The target is a bacterial DUF4304 domain-containing protein.

Target sequence: MLERVFQELRAIGMEPRIVDFPGFSISGQAIVLDIDVKHGRFKDKTVTLALSFQEDAYPEYPPHFVHFKSSISTPIATRHSTHDFEGENWSAYSLPPSDFWDGLKSSEKNMRTYYQRHLLRVLARL

Starting minibinder sequence: METLAEQLEKLVESKGPGSITYREGEDILEAKKERDLVYVYAYLGGKRYEVPYDIDEARDFVRYARALERKGRSLRTILRSVIQEHRLQNN

The two are predicted to dock like this:
């Protein structure tokens, strides 16, 4: 599952990291990304985020939580939990693209669609 | 018998309180709706784990359960996901 996500992100020009992030999946792993933000409060800044997945769910179910460093305070969702990771506190937010993901064709259930239609929108609204 | 996702959806979308219990062998998922919350309970390995969901989160859980049912996955896989979410909430 995470290898598929990793390869899909690489295919769209990103440099994902698979990291060990306890408590978020059966494997204990998440995907870390650095993204240049084009709109909103963080325009022209790079935001580091992590994506975590429910067991055996992707691609039929999208990334479950989006994690930001806790210095980012945002009204877009209620903070679900916090954890220390790589010397910093991180906040988890439940932000699945529930408005459209179930309606996608199987060929469209991929990280390109997730990034373009959902994650960029999340980042613009921080 | 209805699938787990069908039973969960009926509970989540009902107007009033209710509960369901779904089992495969010794593995049990219980869900209880009270006002604007759905409490999901995973029973695995002789232990009980609780995750409270608001209505939107509960709808997302129904979508997750349905996705796993379509893949032919067991209840135990769904229960492990609930346990991981419980652990996240409780650090």
């Amino acid at each position: 599952m995470l290898e598929r996500v990793f390869q899909e992100l690489r295919a769209i020009g990103m440099e994902p990291r698979i990291v060990d992030f306890p408590g978020f999946s059966i494997s204990g792993q998440a995907i870390v990304l650095d993204i240049d933000v084009k709109h909103g409060r963080f325009k022209d800044k790079t935001v580091t985020l992590a994506l975590s997945f429910q067991e055996d769910a992707y691609p039929e179910y999208p990334p479950h939580f989006v994690h930001f460093k806790s210095s980012i305070s945002t009204p877009i969702a209620t903070r679900h939990s916090t954890h220390d990771f790589e010397g910093e506190n991180w906040s988890a937010y439940s932000l699945p693209p529930s408005d459209f993901w179930d309606g996608l064709k199987s060929s469209e259930k991929n990280m390109r669609t997730y990034y373009q239609r959902h994650l960029l929108r999340v980042l613009a609204r921080l | 018998m209805e699938t787990l996702a069908e039973q969960l959806e009926k509970l989540v979308e009902s107007k009033g309180p209710g509960s369901i219990t779904y089992r495969e062998g010794e593995d049990i998922l219980e869900a209880k709706k009270e006002r604007d919350l759905v409490y999901v309970y995973a029973y695995l390995g002789g232990k009980r784990y609780e995750v409270p969901y608001d209505i939107d989160e509960a709808r997302d859980f129904v979508r997750y359960a349905r996705a796993l049912e379509r893949k032919g996955r067991s209840l135990r896989t769904i229960l492990r996901s609930v346990i991981q979410e419980h652990r996240l909430q409780n650090n």

All structures and binding outcomes here are model predictions, and experiments might show something different.

Round 1 mutates the binder's Arg73 to Asp, Arg80 to Ser and Glu85 to Ser. The variant scores below the starting design, which remains the reference. In the reference, Arg73 reaches from a loop to form a salt bridge with the target's Asp56. On helix 3, Arg80 pairs with the target's Glu55 and rests against Ile26, while Glu85 hydrogen-bonds to the target's His64 and His80 and lies against Phe65. The variant cannot be placed reliably on the target, so its own contacts are unknown. Putting a carboxylate opposite Asp56 and shortening the other side chains could all be costly, but their effects cannot be separated.

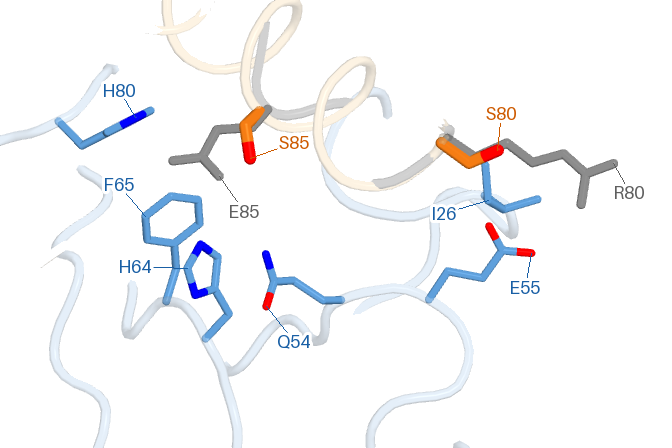
Glu85 to Ser and Arg80 to Ser, overlaid on the reference pose near the target's Glu55, His64 and His80, with old side chains in gray, new ones in orange and target residues in blue. These views use one predicted model apiece and draw its polar contacts as dashes; the discussion ignores those that don't recur across predictions.

In round 2, Arg63 to Lys on the binder's helix 2 scores below the reference. The arginine lies against the target's Tyr61 and Ser98 and forms a salt bridge with Asp102. Lysine keeps the charge and much of the reach, yet the prediction settles on no dependable binding mode. A positive charge here is apparently not enough, and the contacts do not explain the drop further.

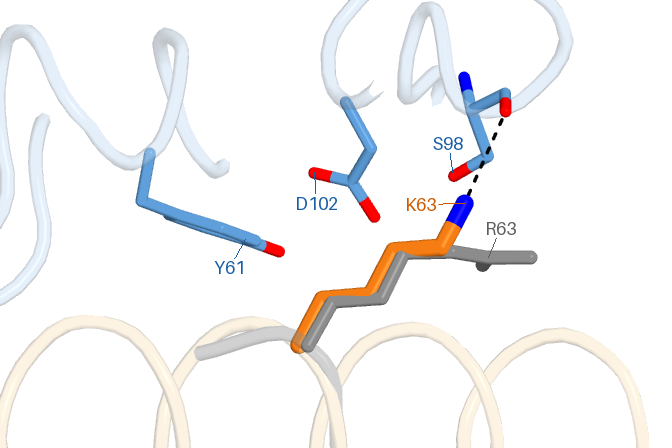
Arg63 to Lys beside the target's Tyr61, Ser98 and Asp102.

Round 3 combines Arg80 to Phe, Glu85 to Lys and Leu88 to Gln, all on the binder's helix 3. It scores below the reference, and its position on the target is uncertain. Phenylalanine cannot replace the salt bridge to the target's Glu55, and lysine reverses the charge facing the target's histidines. Glutamine puts a polar amide where Leu88 packs against the target's Phe65 and His83. Any of these could contribute.

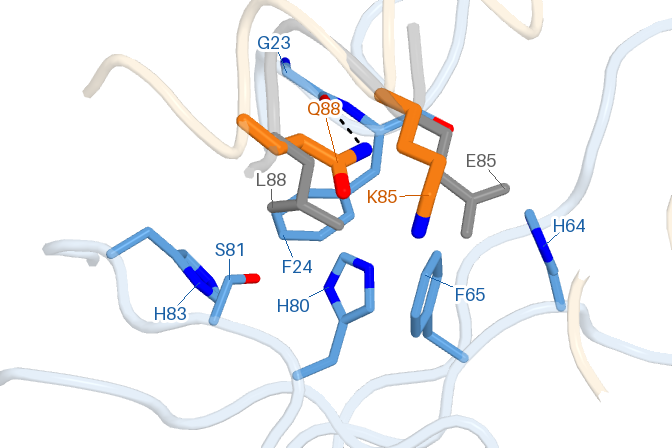
Leu88 to Gln and Glu85 to Lys near the target's Phe24, His64, Phe65, His80 and His83.

Round 4 changes the binder's Tyr64 to Ile, and the result scores below the reference. From helix 2, the tyrosine nestles against the target's Gln54, Ala57 and Tyr61 and hydrogen-bonds to the backbone of Glu55. Isoleucine is shorter and has neither a flat ring nor a hydroxyl. No trustworthy complex emerges, which suggests that this target loop needs more than a generic hydrophobic group.

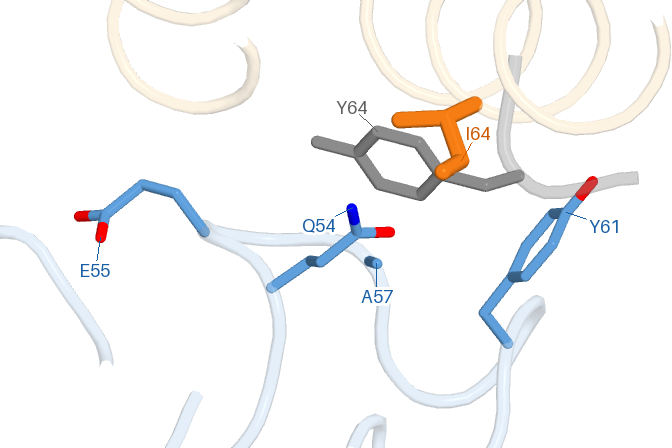
Tyr64 to Ile among the target's Gln54, Glu55, Ala57 and Tyr61.

Tyr64 to Leu, Ser81 to Tyr and Glu85 to Leu make up round 5. Together they score below the reference, with no well-defined docking. Leucine suits a helix, but its side chain cannot make the hydrogen bonds of the binder's Tyr64 or Glu85. The binder's Ser81, on helix 3, only grazes the target's Gln54 and Glu55, and a tyrosine there might be too bulky. The combination leaves these possibilities unresolved.

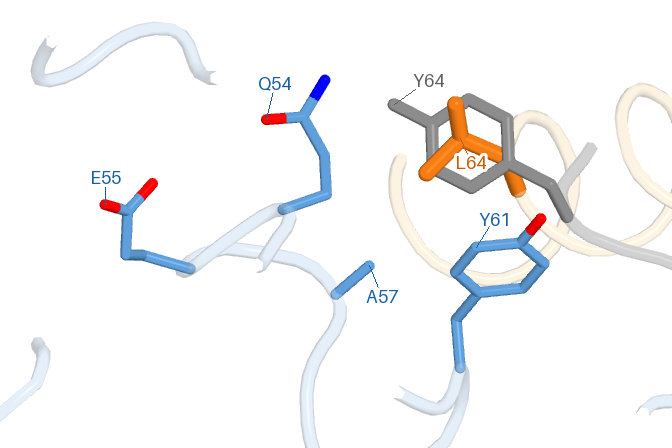
Tyr64 to Leu next to the target's Gln54, Glu55, Ala57 and Tyr61.

Round 6 tests Glu85 to Arg alone, and the binder scores below the reference. The glutamate's carboxylate can accept hydrogen bonds from the target's His64 and His80, both on strands. Arginine is longer, positive and a hydrogen-bond donor. Although the modelled arrangement is too uncertain to read, the outcome is consistent with this site preferring an acceptor.

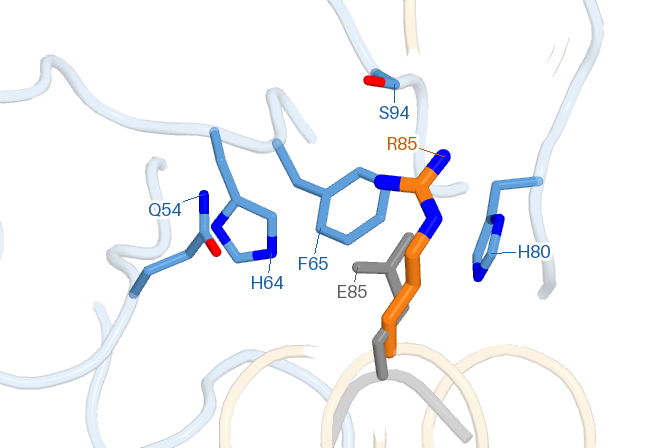
Glu85 to Arg near the target's His64, Phe65, His80 and Ser94.

With Leu88 to Asp in round 7, the binder scores below the reference. The leucine offers a nonpolar surface to the rings of the target's Phe65 and His83. Aspartate offers less of that surface, and its charge is costly to shield from water. Lost hydrophobic packing is a plausible cause, though there is no reliable structure to check it against.

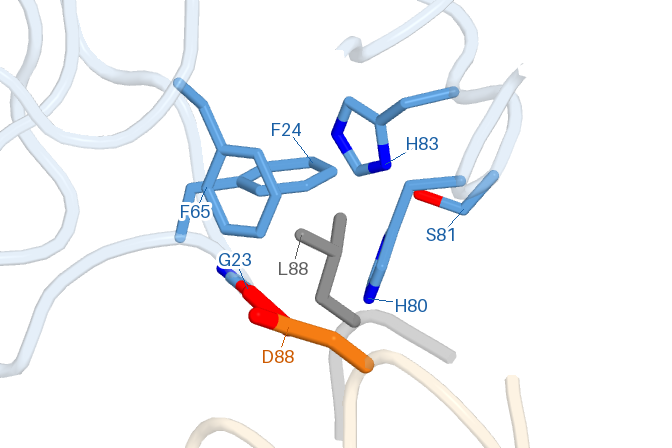
Leu88 to Asp near the target's Phe24, Phe65, His80 and His83.

Round 8 mutates the binder's Asp60 to Trp, which scores below the reference and leaves the binding mode unsettled. On helix 2, the aspartate sits against the target's Pro96 and hydrogen-bonds to Ser98. Tryptophan can stack on proline in general, but here it removes a compact acceptor and may not fit the available space.

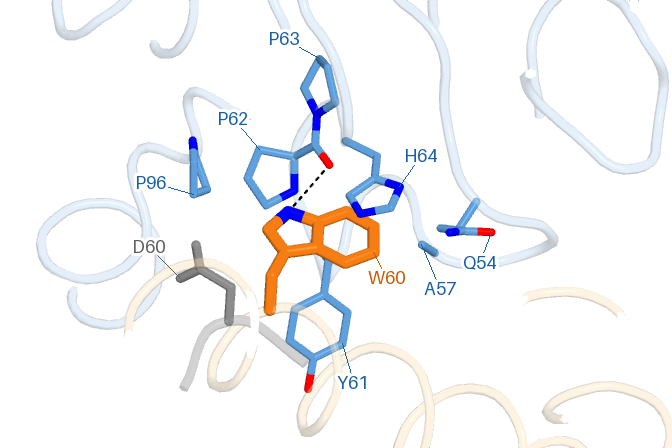
Asp60 to Trp near the target's Tyr61, Pro62, His64 and Pro96.

Gln89 to Trp, the mutation in round 9, scores below the reference. Near the end of the binder's helix 3, the glutamine touches and hydrogen-bonds to the target's His80. An indole could in principle stack with that histidine, but no convincing complex is predicted. The flexible amide may be easier to accommodate than a large, rigid ring.

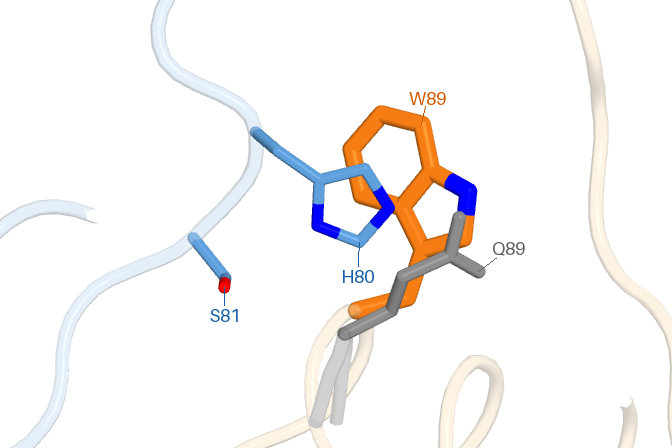
Gln89 to Trp beside the target's His80 and Ser81.

Round 10 takes the binder's Leu68 to Arg. This variant scores below the reference and has no clear placement. The leucine, on helix 2, rests against the target's Asp56, so arginine might seem a natural partner. However, the binder's Lys71 and Arg73 already form salt bridges with that aspartate. A further positive charge could crowd them while giving up the leucine's snug fit.

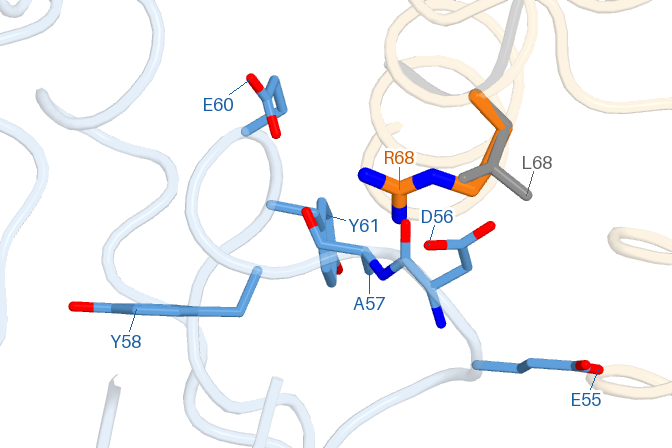
Leu68 to Arg, superimposed on the reference pose near the target's Glu55, Asp56 and Glu60.

Round 11 brings together the binder mutations Asp60 to Trp, Arg80 to Thr and Leu88 to Met. The design scores below the reference, and how it would dock is unclear. The tryptophan is already unfavorable alone, and threonine cannot form a salt bridge with the target's Glu55. Methionine preserves a hydrophobic side chain opposite the target's Phe65, but cannot be judged in this company.

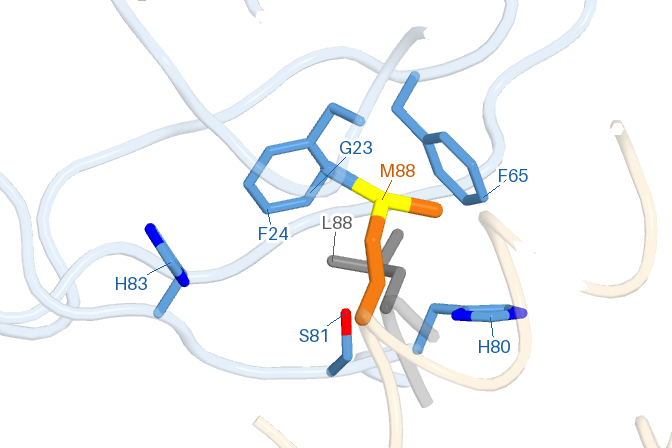
Leu88 to Met near the target's Phe24, Phe65, His80 and His83.

In round 12 the binder carries Thr77 to Phe, Arg80 to Glu and Leu88 to Met, and scores below the reference. Thr77 and Arg80 both contact the target's Glu55 from helix 3. The mutations would confront that carboxylate with a bulky nonpolar ring and a like charge. Repulsion or crowding is a reasonable guess, but the predicted complex is unreliable, and the methionine's effect again stays hidden.

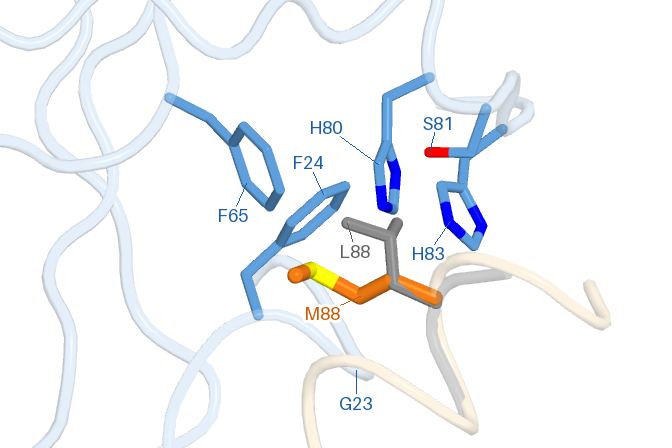
Leu88 to Met, placed on the reference pose near the target's Phe65, His80 and His83.

Round 13 alters the binder's helix 2 with Tyr64 to Trp, Ala67 to Leu and Leu68 to Pro. The trio scores below the reference and yields no credible binding geometry. Tryptophan keeps an aromatic ring but lacks the tyrosine's hydroxyl, and leucine adds bulk where Ala67 sits against the target's Glu60. Proline has no backbone NH and may distort the helix beside the target's Asp56. No single mutation can be blamed.

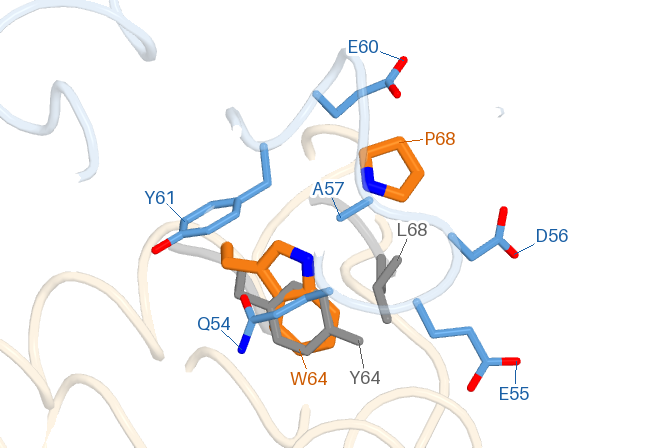
Tyr64 to Trp and Leu68 to Pro, overlaid on the reference pose by the target's Glu55, Asp56, Ala57 and Tyr61.

For round 14, the binder mutations are Glu57 to His, Leu68 to Lys and Asn91 to Ser. The variant scores below the reference, and its placement is doubtful. Glu57, on helix 2, only brushes the target's Ser94, and the terminal Asn91 has just a glancing contact with the target's Thr82 and His83. Lysine at 68 could crowd the positive charges around the target's Asp56, as suggested for arginine, though the peripheral mutations may matter too.

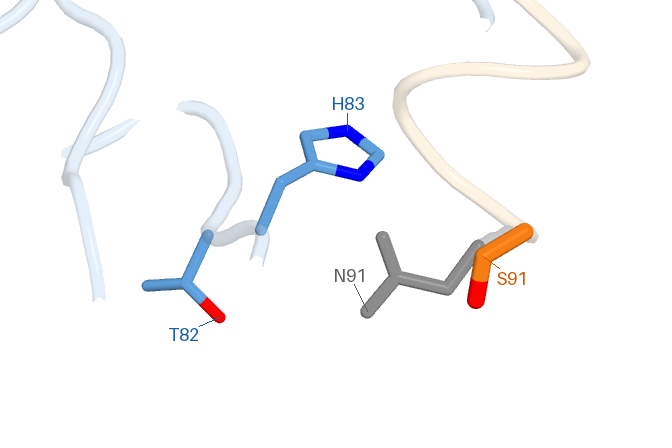
Asn91 to Ser, superimposed on the reference pose beside the target's Thr82 and His83.

Round 15 mutates the binder's Arg63 to Asn. It scores far above the reference and takes its place. Position 63 gives up the salt bridge to the target's Asp102 and the packing on Tyr61. The asparagine stays against Ser98 and hydrogen-bonds to both Ser98 and Asp99 on the target's helix. Elsewhere, the binder's Ala67 gains contact with the target's Tyr61, and its Lys71 gains a hydrogen bond to the backbone of the target's Tyr58. The binder's Gln84 leaves the target's Ile26 and bonds to the backbone of Gly23. Given the lysine result, a short neutral amide seems to fit better here than a long cation, perhaps letting both binder helices settle differently.

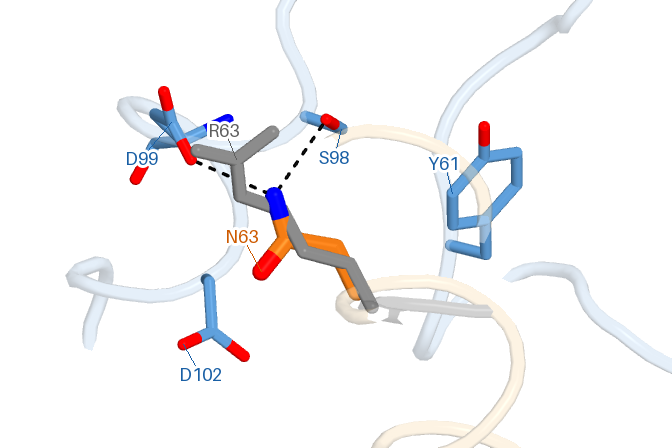
Arg63 to Asn near the target's Tyr61, Ser98, Asp99 and Asp102.

Round 16 adds Glu9 to Arg, Ser81 to Asn and Gln84 to His to the Asn63 binder. The result scores above that reference, and all three mutations are kept. Position 9, on helix 1, makes no lasting target contact before or after. Where Ser81 only skims the target's Gln54, the longer Asn81 packs against it and forms a hydrogen bond. Gln84 lies along the target's Gly23 and Ser25 and bonds to their backbone, whereas His84 bonds to the backbone of Phe24 and packs against Phe24, Ser25 and Ile26. The binder's Arg80 loses its contact with Ile26. The amide pairing and the ring's fit against the loop are plausible sources of the gain, but neither is tested alone.

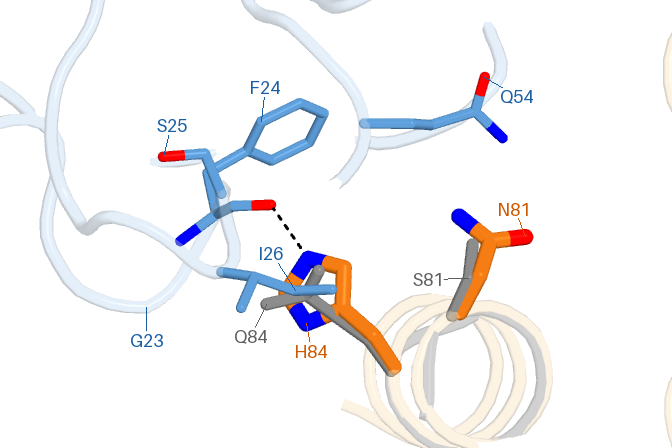
Gln84 to His and Ser81 to Asn beside the target's Gly23, Phe24, Ser25, Ile26 and Gln54.

The best design overall is the one from round 16, carrying Glu9 to Arg, Arg63 to Asn, Ser81 to Asn and Gln84 to His. It scores far above the starting design, and its interface is predicted with confidence.

Final sequence: METLAEQLRKLVESKGPGSITYREGEDILEAKKERDLVYVYAYLGGKRYEVPYDIDEARDFVNYARALERKGRSLRTILRNVIHEHRLQNN

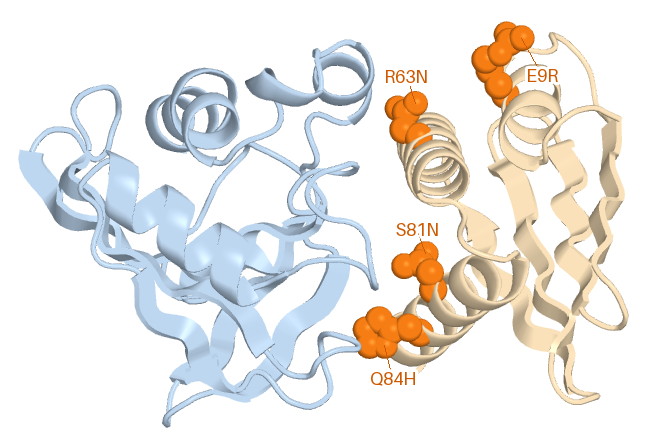
The whole final complex, with the target in pale blue, the binder in pale orange and the side chains that differ from the start as orange spheres.

The predictions favor a binder that meets this target with helices 2 and 3 and well-fitted polar side chains. On helix 2, the clearest preference is for a short amide at 63, bonding to the target's Ser98 and Asp99. Beside it, Asp60 supplies a compact acceptor for Ser98, and Tyr64 offers a ring and a hydrogen bond to the target loop spanning Gln54 to Tyr61, with Ala67 and Leu68 packing alongside.

The target's acidic residues are met by positive binder side chains: Lys71 and Arg73 at Asp56, Lys71 also at Glu60, and Arg80 at Glu55. In the final model, the binder's Arg66 and Arg70 pair with the target's Asp102, although Arg70 also lies near the like charge of the target's Lys109. These pairings are seen in the model but not tested individually.

On helix 3, the favored combination is an amide at 81 for the target's Gln54, a histidine at 84 for its Phe24 loop, a glutamate at 85 for its His80, and a leucine at 88 against its Phe24, Phe65 and His80. The predictions argue against long cations at binder positions 63, 68 and 85, aspartate at 88, isoleucine in place of Tyr64, and tryptophan at 60 or 89.